# Nanobody replacements against a RusA endodeoxyribonuclease

The target is the RusA family crossover junction endodeoxyribonuclease of *Sutterella wadsworthensis*.

Target sequence: MVKLNIPGTPQGKARPRFSRTGHAYTPDETRRYEARVAVLGKYAMCNRDIMRRAVKISILAAFPVPASYSQKRRAACLQGCERPAKKPDMDNIIKIICDGLNGIAWKDDAQVVEVSAAKTYAEFPSVTVYIEELS

Starting nanobody, numbered sequentially along the chain: EVQLVESGGRLVRTGGSLRLSCAASGSISSISSMGWFRQAPGKEREVVALILNDFGEIWHADFVKGRFTISRDNAKNTVYLQMNSLKPEDTAVYYCAAFDRQTKKQYWGQGTQVTVSS

Folding the sequences together gives this model.
């Protein structure tokens, strides 16, 4: 089992954008976040060999509670009574995590046979990823 | 093999400044990612700052943003952490880390102690 924690507000994979000359590009913030996932993934592997069999991943995306919320609503968020129904979409969160770990934790994204993911609120925003080689 | 040696940790007063150094030696031609981590007593090791790629793009954790700056001197194979406006909460052993893209091994220094007195 490999555990990785990525500090900061959860990010999602952005759609490619096009420059004035028509070249596709990825926004700098998204590219930098994906690079952070990759670097922290390298350190989380702790000199283990890359996983070559089927893998399962579990993703917990912890969002900050908006500062505008009342103290009562903030407590409800932190207790799990209210969940963050907001951007980025969960599928985009899964994609940026998998893209960042491809070639680092596993050889090929095709090895990812099971994904579980949840959005929650937390005092300190982050994304926690658990990676398990199944067989 | 790669060796990382941290230096510069010492006792400083709240509000003070300190510069940490991490010298890399050995088979360093394929070292690509370097960073600073810290571990306070009773806590897990946490990332402080990273050099994300060979082009020198950097990232700093939110808890040190505006106070700490990571930098690299490629000619000396040395990575620095400039630490300003130090707080007691910054007290920890600071570790330098590096990743070798060819062997896919990670390397760690032995750590340097930083203590911030109130």
């Amino acid at each position: 089992m490999v555990k990785l924690n990525i500090p900061g507000t959860p990010q999602g994979k952005a759609r490619p954008r096009f420059s004035r000359t028509g070249h596709a590009y990825t926004p700098d913030e998204t590219r930098r976040y994906e690079a952070r996932v990759a670097v922290l993934g390298k350190y989380a592997m702790c000199n283990r060999d890359i996983m070559r069999r089927a893998v399962k991943i579990s993703i917990l995306a912890a969002f900050p509670v908006p500062a505008s919320y009342s103290q009562k609503r903030r407590a409800a968020c932190l207790q799990g009574c209210e969940r963050p129904a907001k951007k980025p979409d969960m599928d985009n969160i899964i994609k940026i995590i998998c893209d960042g770990l491809n070639g680092i934790a596993w050889k090929d994204d095709a090895q990812v046979v099971e994904v579980s993911a949840a959005k929650t609120y937390a005092e300190f925003p982050s994304v926690t990823v658990y990676i398990e080689e199944l067989s | 093999e790669v060796q990382l040696v941290e230096s510069g940790g010492r006792l400083v007063r709240t509000g003070g400044s300190l510069r940490l150094s991490c010298a890399a030696s050995g088979s360093i031609s394929s070292i690509s990612s370097m960073g600073w981590f810290r571990q306070a007593p009773g806590k897990e090791r946490e990332v402080v700052a990273l050099i994300l790629n060979d082009f020198g793009e950097i990232w700093h954790a939110d808890f040190v943003k505006g106070r700490f700056t990571i930098s690299r001197d490629n000619a000396k194979n040395t990575v620095y952490l400039q630490m300003n406006s130090l707080k007691p909460e910054d007290t920890a052993v600071y570790y330098c880390a590096a990743f070798d893209r060819q062997t896919k091994k990670q390397y760690w220094g032995q750590g340097t102690q930083v203590t911030v007195s109130s």

All structures and binding changes here are computed predictions, not measurements.

## Round 1: E57D

The binder's E57, in CDR2, forms salt bridges with target R31 and R32. If it becomes aspartate, which way does predicted binding move?

Upward, and E57D is carried forward. Both bridges remain, and binder S33 gains a hydrogen bond to target K42. The shorter side chain may hold its charge against the arginines with less flexibility to lose.

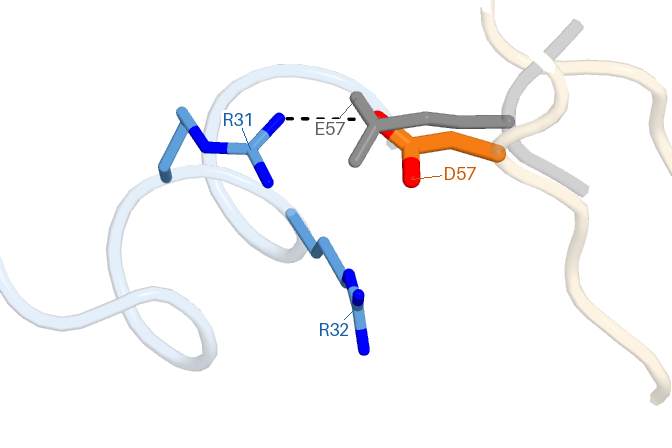
E57D beside target R31 and R32, with the old side chain gray, the new one orange and target residues blue. Here and below, any dashes link polar atoms that lie close in one sampled model; the text goes by what most predictions agree on, which may be fewer bonds.

## Round 2: Q106R

In CDR3, Q106 hydrogen-bonds with target K42, Y43 and N47 and lies against Y43 and C46. Say we put arginine here: gain, loss or no real change?

A predicted loss, so glutamine stays. R106 keeps the Y43 and C46 contacts but drops the bonds to K42 and N47. Glutamine's amide probably fits this stretch of backbone better.

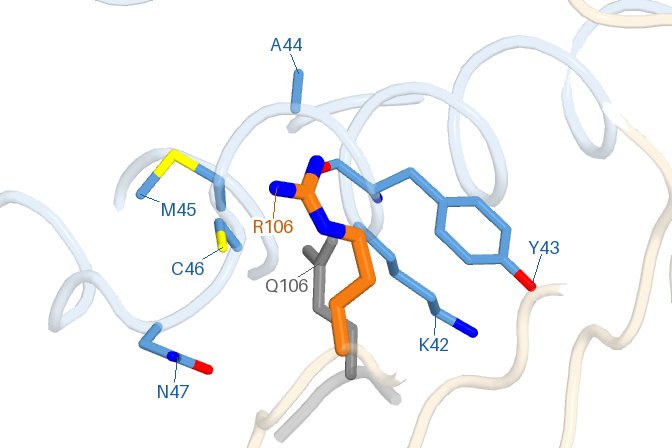
Q106R with target residues K42 through N47.

## Round 3: S33A+Q106G

S33, in CDR1, touches target V39 and bonds with K42 and Y43, which binder Q106 also holds. Does trimming both side chains improve binding?

No, modelled binding is far worse, and the pair is dropped. Both new residues only graze the target, and the binder shifts. Lost hydrogen bonds are a likely cause, though neither replacement can be singled out.

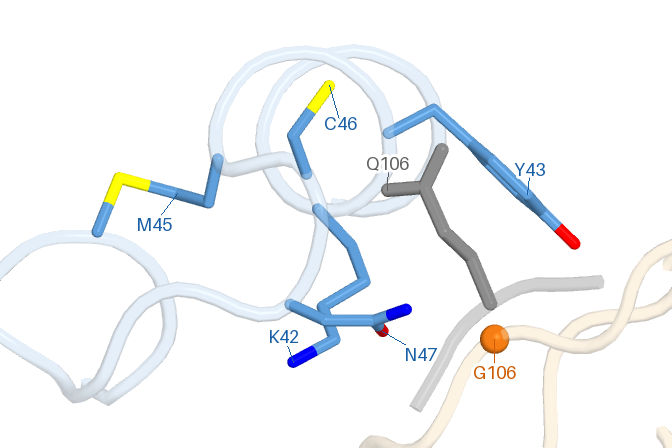
Q106G near target K42, Y43, C46 and N47.

## Round 4: D57E+K104Q

D57 pairs with target R31 and R32, while K104 in CDR3 brushes target N47. Does D57E+K104Q give better affinity than the running best has?

No, predicted affinity is poorer, so neither is kept. E57 retains both bridges and Q104 still skims N47, but binder S33 loses target V39 and K42. This fits the earlier preference for aspartate, although K104Q may contribute.

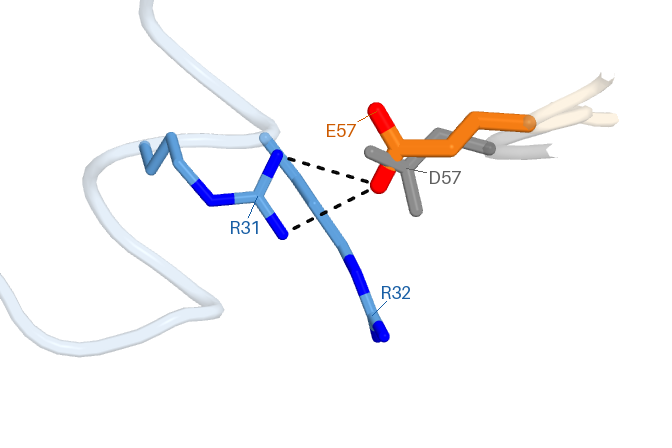
D57E beside target R31 and R32.

## Round 5: D100M+T103S

Neither D100 nor T103, both in CDR3, touches the target consistently. Does binding rise after D100M+T103S?

Yes, it is predicted to rise, and both join the running best. M100 makes a backbone hydrogen bond to target K42, while S103 stays unengaged. Binder S32 takes over from S33 in bonding to K42, and binder F99 settles against target V39 and Y43. The pair may act indirectly, by reseating the loop.

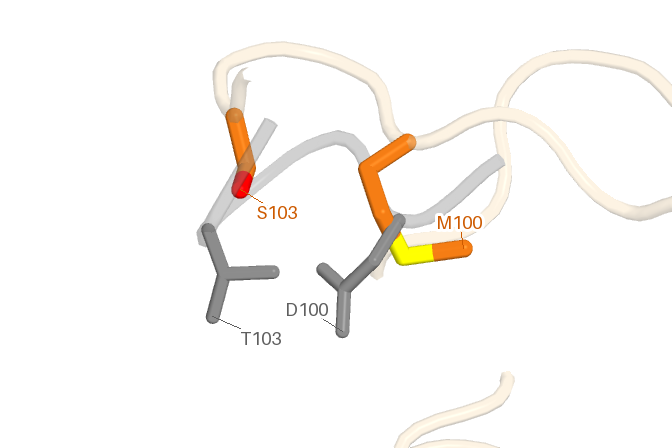
D100M+T103S, with no target residue near enough to draw.

## Round 6: S32N+Q106E

Binder S32, in CDR1, now bonds to target K42, and Q106 to target K42 and N47. Does S32N+Q106E compromise binding relative to the running best?

Yes, severely in the prediction, and both are discarded. No reliable pose emerges, so contacts cannot explain the result. One possibility is that glutamate cannot donate the hydrogen bond that glutamine offers the target's backbone.

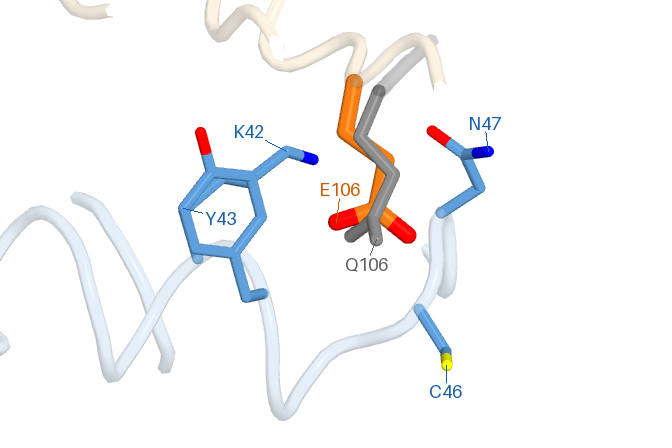
Q106E with target K42, Y43, C46 and N47.

## Round 7: F55L+K104R

F55, in CDR2, has no lasting contact, while K104 now lies along target N47, R48 and D49, forming a salt bridge with D49. If the running best acquires F55L+K104R, where does binding go?

Upward, by prediction, and both are carried forward. L55 rests against target R31. R104 keeps the D49 bridge, bonds to the R48 backbone and reaches target I50. Either the added packing or arginine's extra hydrogen-bond donors could account for the gain.

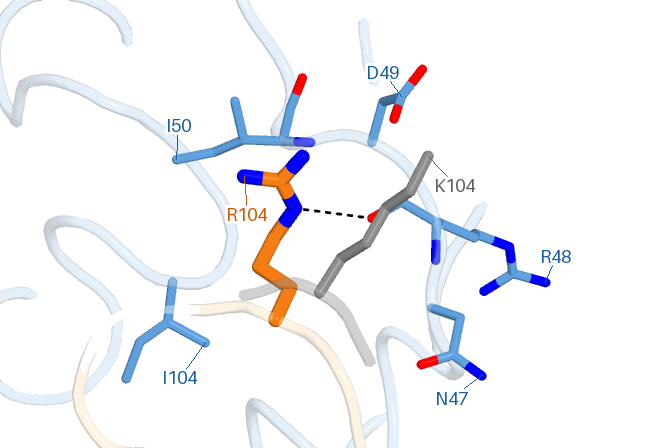
K104R among target N47, R48, D49 and I50.

## Round 8: F99E+R104K

In CDR3, F99 covers target V39, K42 and Y43, and R104 holds the target loop from R48 to I50. Suppose we introduce F99E+R104K: gain, loss or little change?

A computed loss, so the running best stands. E99 forms a salt bridge with K42 but leaves V39, and K104 merely grazes target N47. The new charge pair apparently cannot repay what the two positions give up.

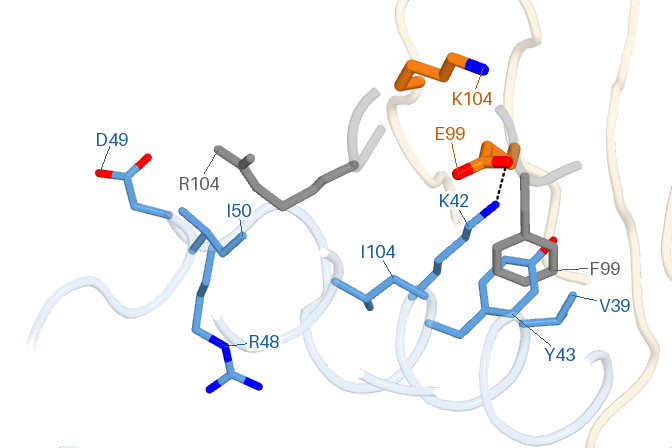
F99E+R104K with target V39, K42, Y43, R48, D49 and I50.

## Round 9: R101Y+Q106L

R101, in CDR3, lightly touches target K42, while Q106 bonds with target K42 and N47. Does R101Y+Q106L improve binding?

No, expected binding is much worse, and neither is kept. Y101 hardly reaches target A38, and L106 leans on target K42 and Y43 without either hydrogen bond. Nonpolar packing may be a poor substitute here, though R101Y could share the blame.

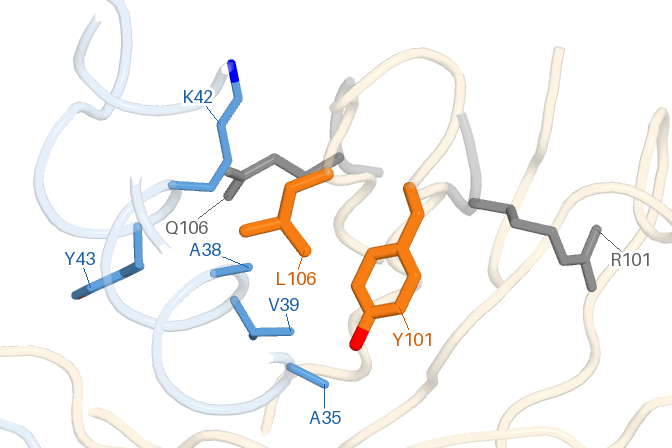
R101Y+Q106L near target A38, K42 and Y43, with the old binder laid onto the new pose.

## Round 10: S33F

The binder's small S33 sits against target V39. Does phenylalanine here give better affinity than the running best has?

No, predicted affinity is far poorer, so serine stays. F33 reaches target A35 as well as V39, but binder S32, L50 and L52 lose target K42, L40 and R32, respectively. The ring probably wedges its neighbours away from the helix.

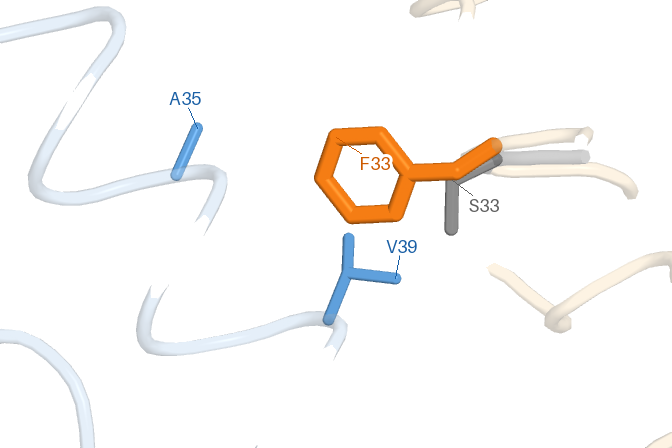
S33F beside target A35 and V39.

## Round 11: F99S

The ring of binder F99 spans target V39, K42 and Y43. Does binding rise with serine in its place?

No, computed binding falls steeply, and phenylalanine remains. S99 scarcely meets K42 and Y43 and loses V39. Since this replacement comes alone, it suggests that broad hydrophobic packing at position 99 supports the interface.

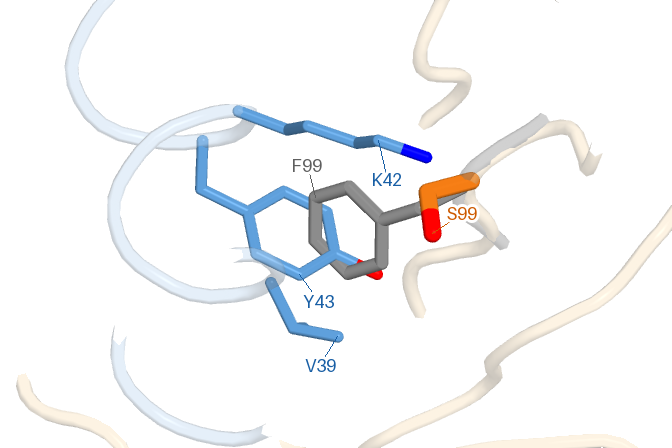
F99S with target V39, K42 and Y43.

## Round 12: L50R+K105Q

L50, in CDR2, nestles against target V39 and L40, while K105 in CDR3 skims target N47. Does L50R+K105Q compromise binding?

Yes, the predicted loss is large, and the pair is dropped. The binder adopts a different pose, with R50 against target Y43 and Q105 making no stable contact. A charge is probably hard to accommodate on the nonpolar patch, though L50R is not tested alone.

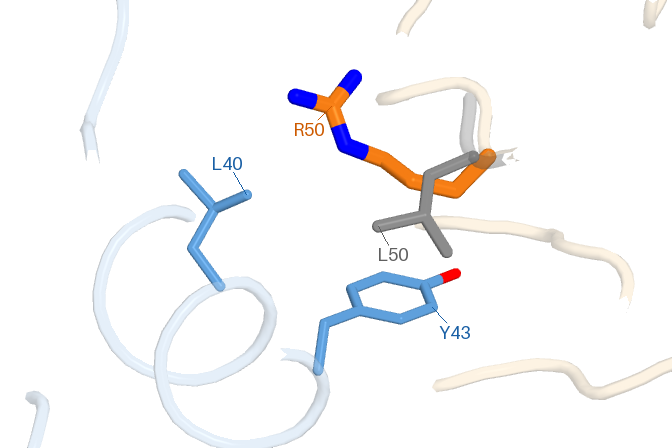
L50R near target L40 and Y43, with the old binder laid onto the new pose.

## Round 13: L52V+R104K

L52, in CDR2, contacts target R32, A35 and R36, and R104 grips target R48, D49 and I50. With L52V+R104K, which direction would binding move?

Sharply downward in the model, so neither is adopted. V52 keeps only A35, and K104 retains just a faint touch on target N47. Reduced contact at both sites plausibly adds up.

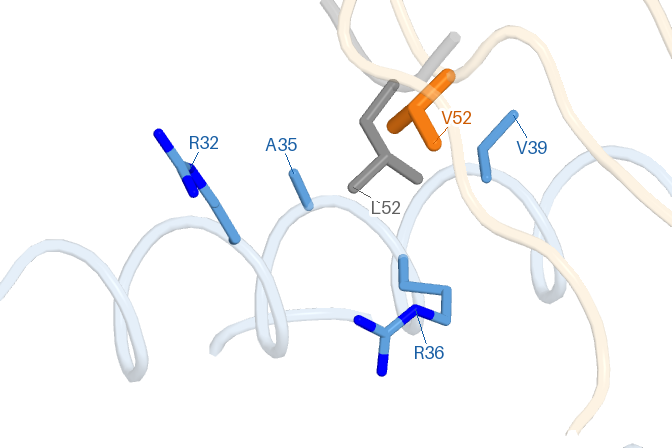
L52V with target R32, A35, R36 and V39.

## Round 14: L50Y

Binder L50 still rests on target V39 and L40. Say we substitute tyrosine: gain, loss or no real change?

A large predicted loss, and leucine stays. The variant cannot be placed with confidence, so there are no new contacts to interpret. Together with the arginine variant, it hints that this site tolerates larger, more polar side chains poorly.

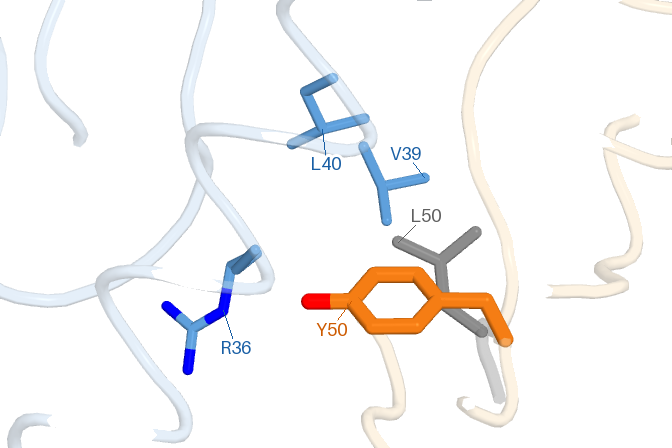
L50Y near target R36, V39 and L40, with the variant laid onto the earlier design's pose.

## Round 15: S33V+D57T

S33 touches target V39, and D57 bridges target R31 and R32. Does S33V+D57T improve binding?

No, predicted binding is far worse, and the running best is unchanged. V33 still meets V39 and T57 lies against R32, but both salt bridges vanish and the pose shifts. Losing the charge is a likely cause, perhaps compounded by extra bulk at position 33.

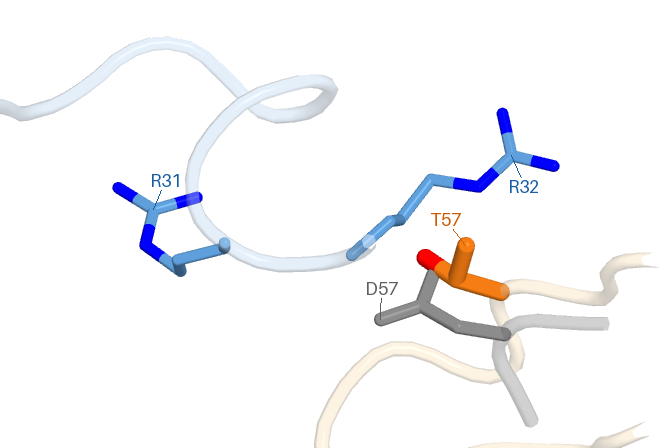
D57T beside target R31 and R32.

## F55L+E57D+D100M+T103S+K104R

The best design overall carries these five replacements. Its interface is confidently modelled, and its predicted binding is far better than that of the start.

Final sequence: EVQLVESGGRLVRTGGSLRLSCAASGSISSISSMGWFRQAPGKEREVVALILNDLGDIWHADFVKGRFTISRDNAKNTVYLQMNSLKPEDTAVYYCAAFMRQSRKQYWGQGTQVTVSS

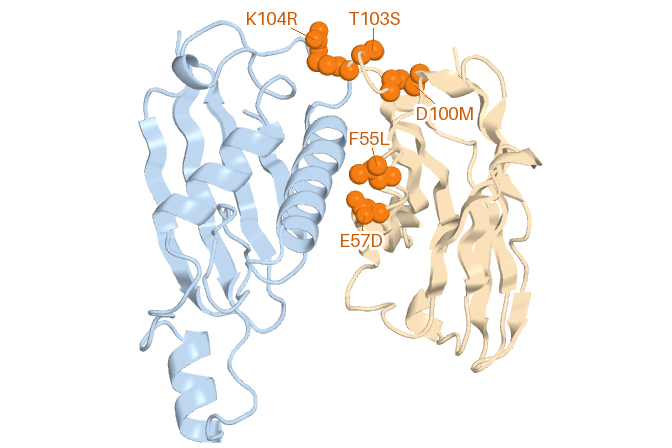
The whole final complex, with the target pale blue, the binder pale orange and the side chains that differ from the start as orange spheres.

What, then, does this target want from a binder? Along its helix, the predictions favor an acid at binder position 57, preferably aspartate, facing target R31 and R32. They favor leucines at 50 and 52, phenylalanine at 99 and a small serine at 33, fitted around target A35, V39, L40 and Y43. Binder F37, V47, W59 and W108 also pack in the interface but are never varied.

Toward the target's adjoining loop, the predictions favor glutamine at 106 for its hydrogen bonds, and arginine at 104 beside target D49. Support for binder R104, like that for L55, M100 and S103, comes only from paired replacements. The changes to avoid, by these predictions, are added bulk at 33 or 50, smaller side chains at 52 or 99, a neutral residue at 57 and loss of the amide at 106, with the warnings for 52 and 57 also resting on pairs.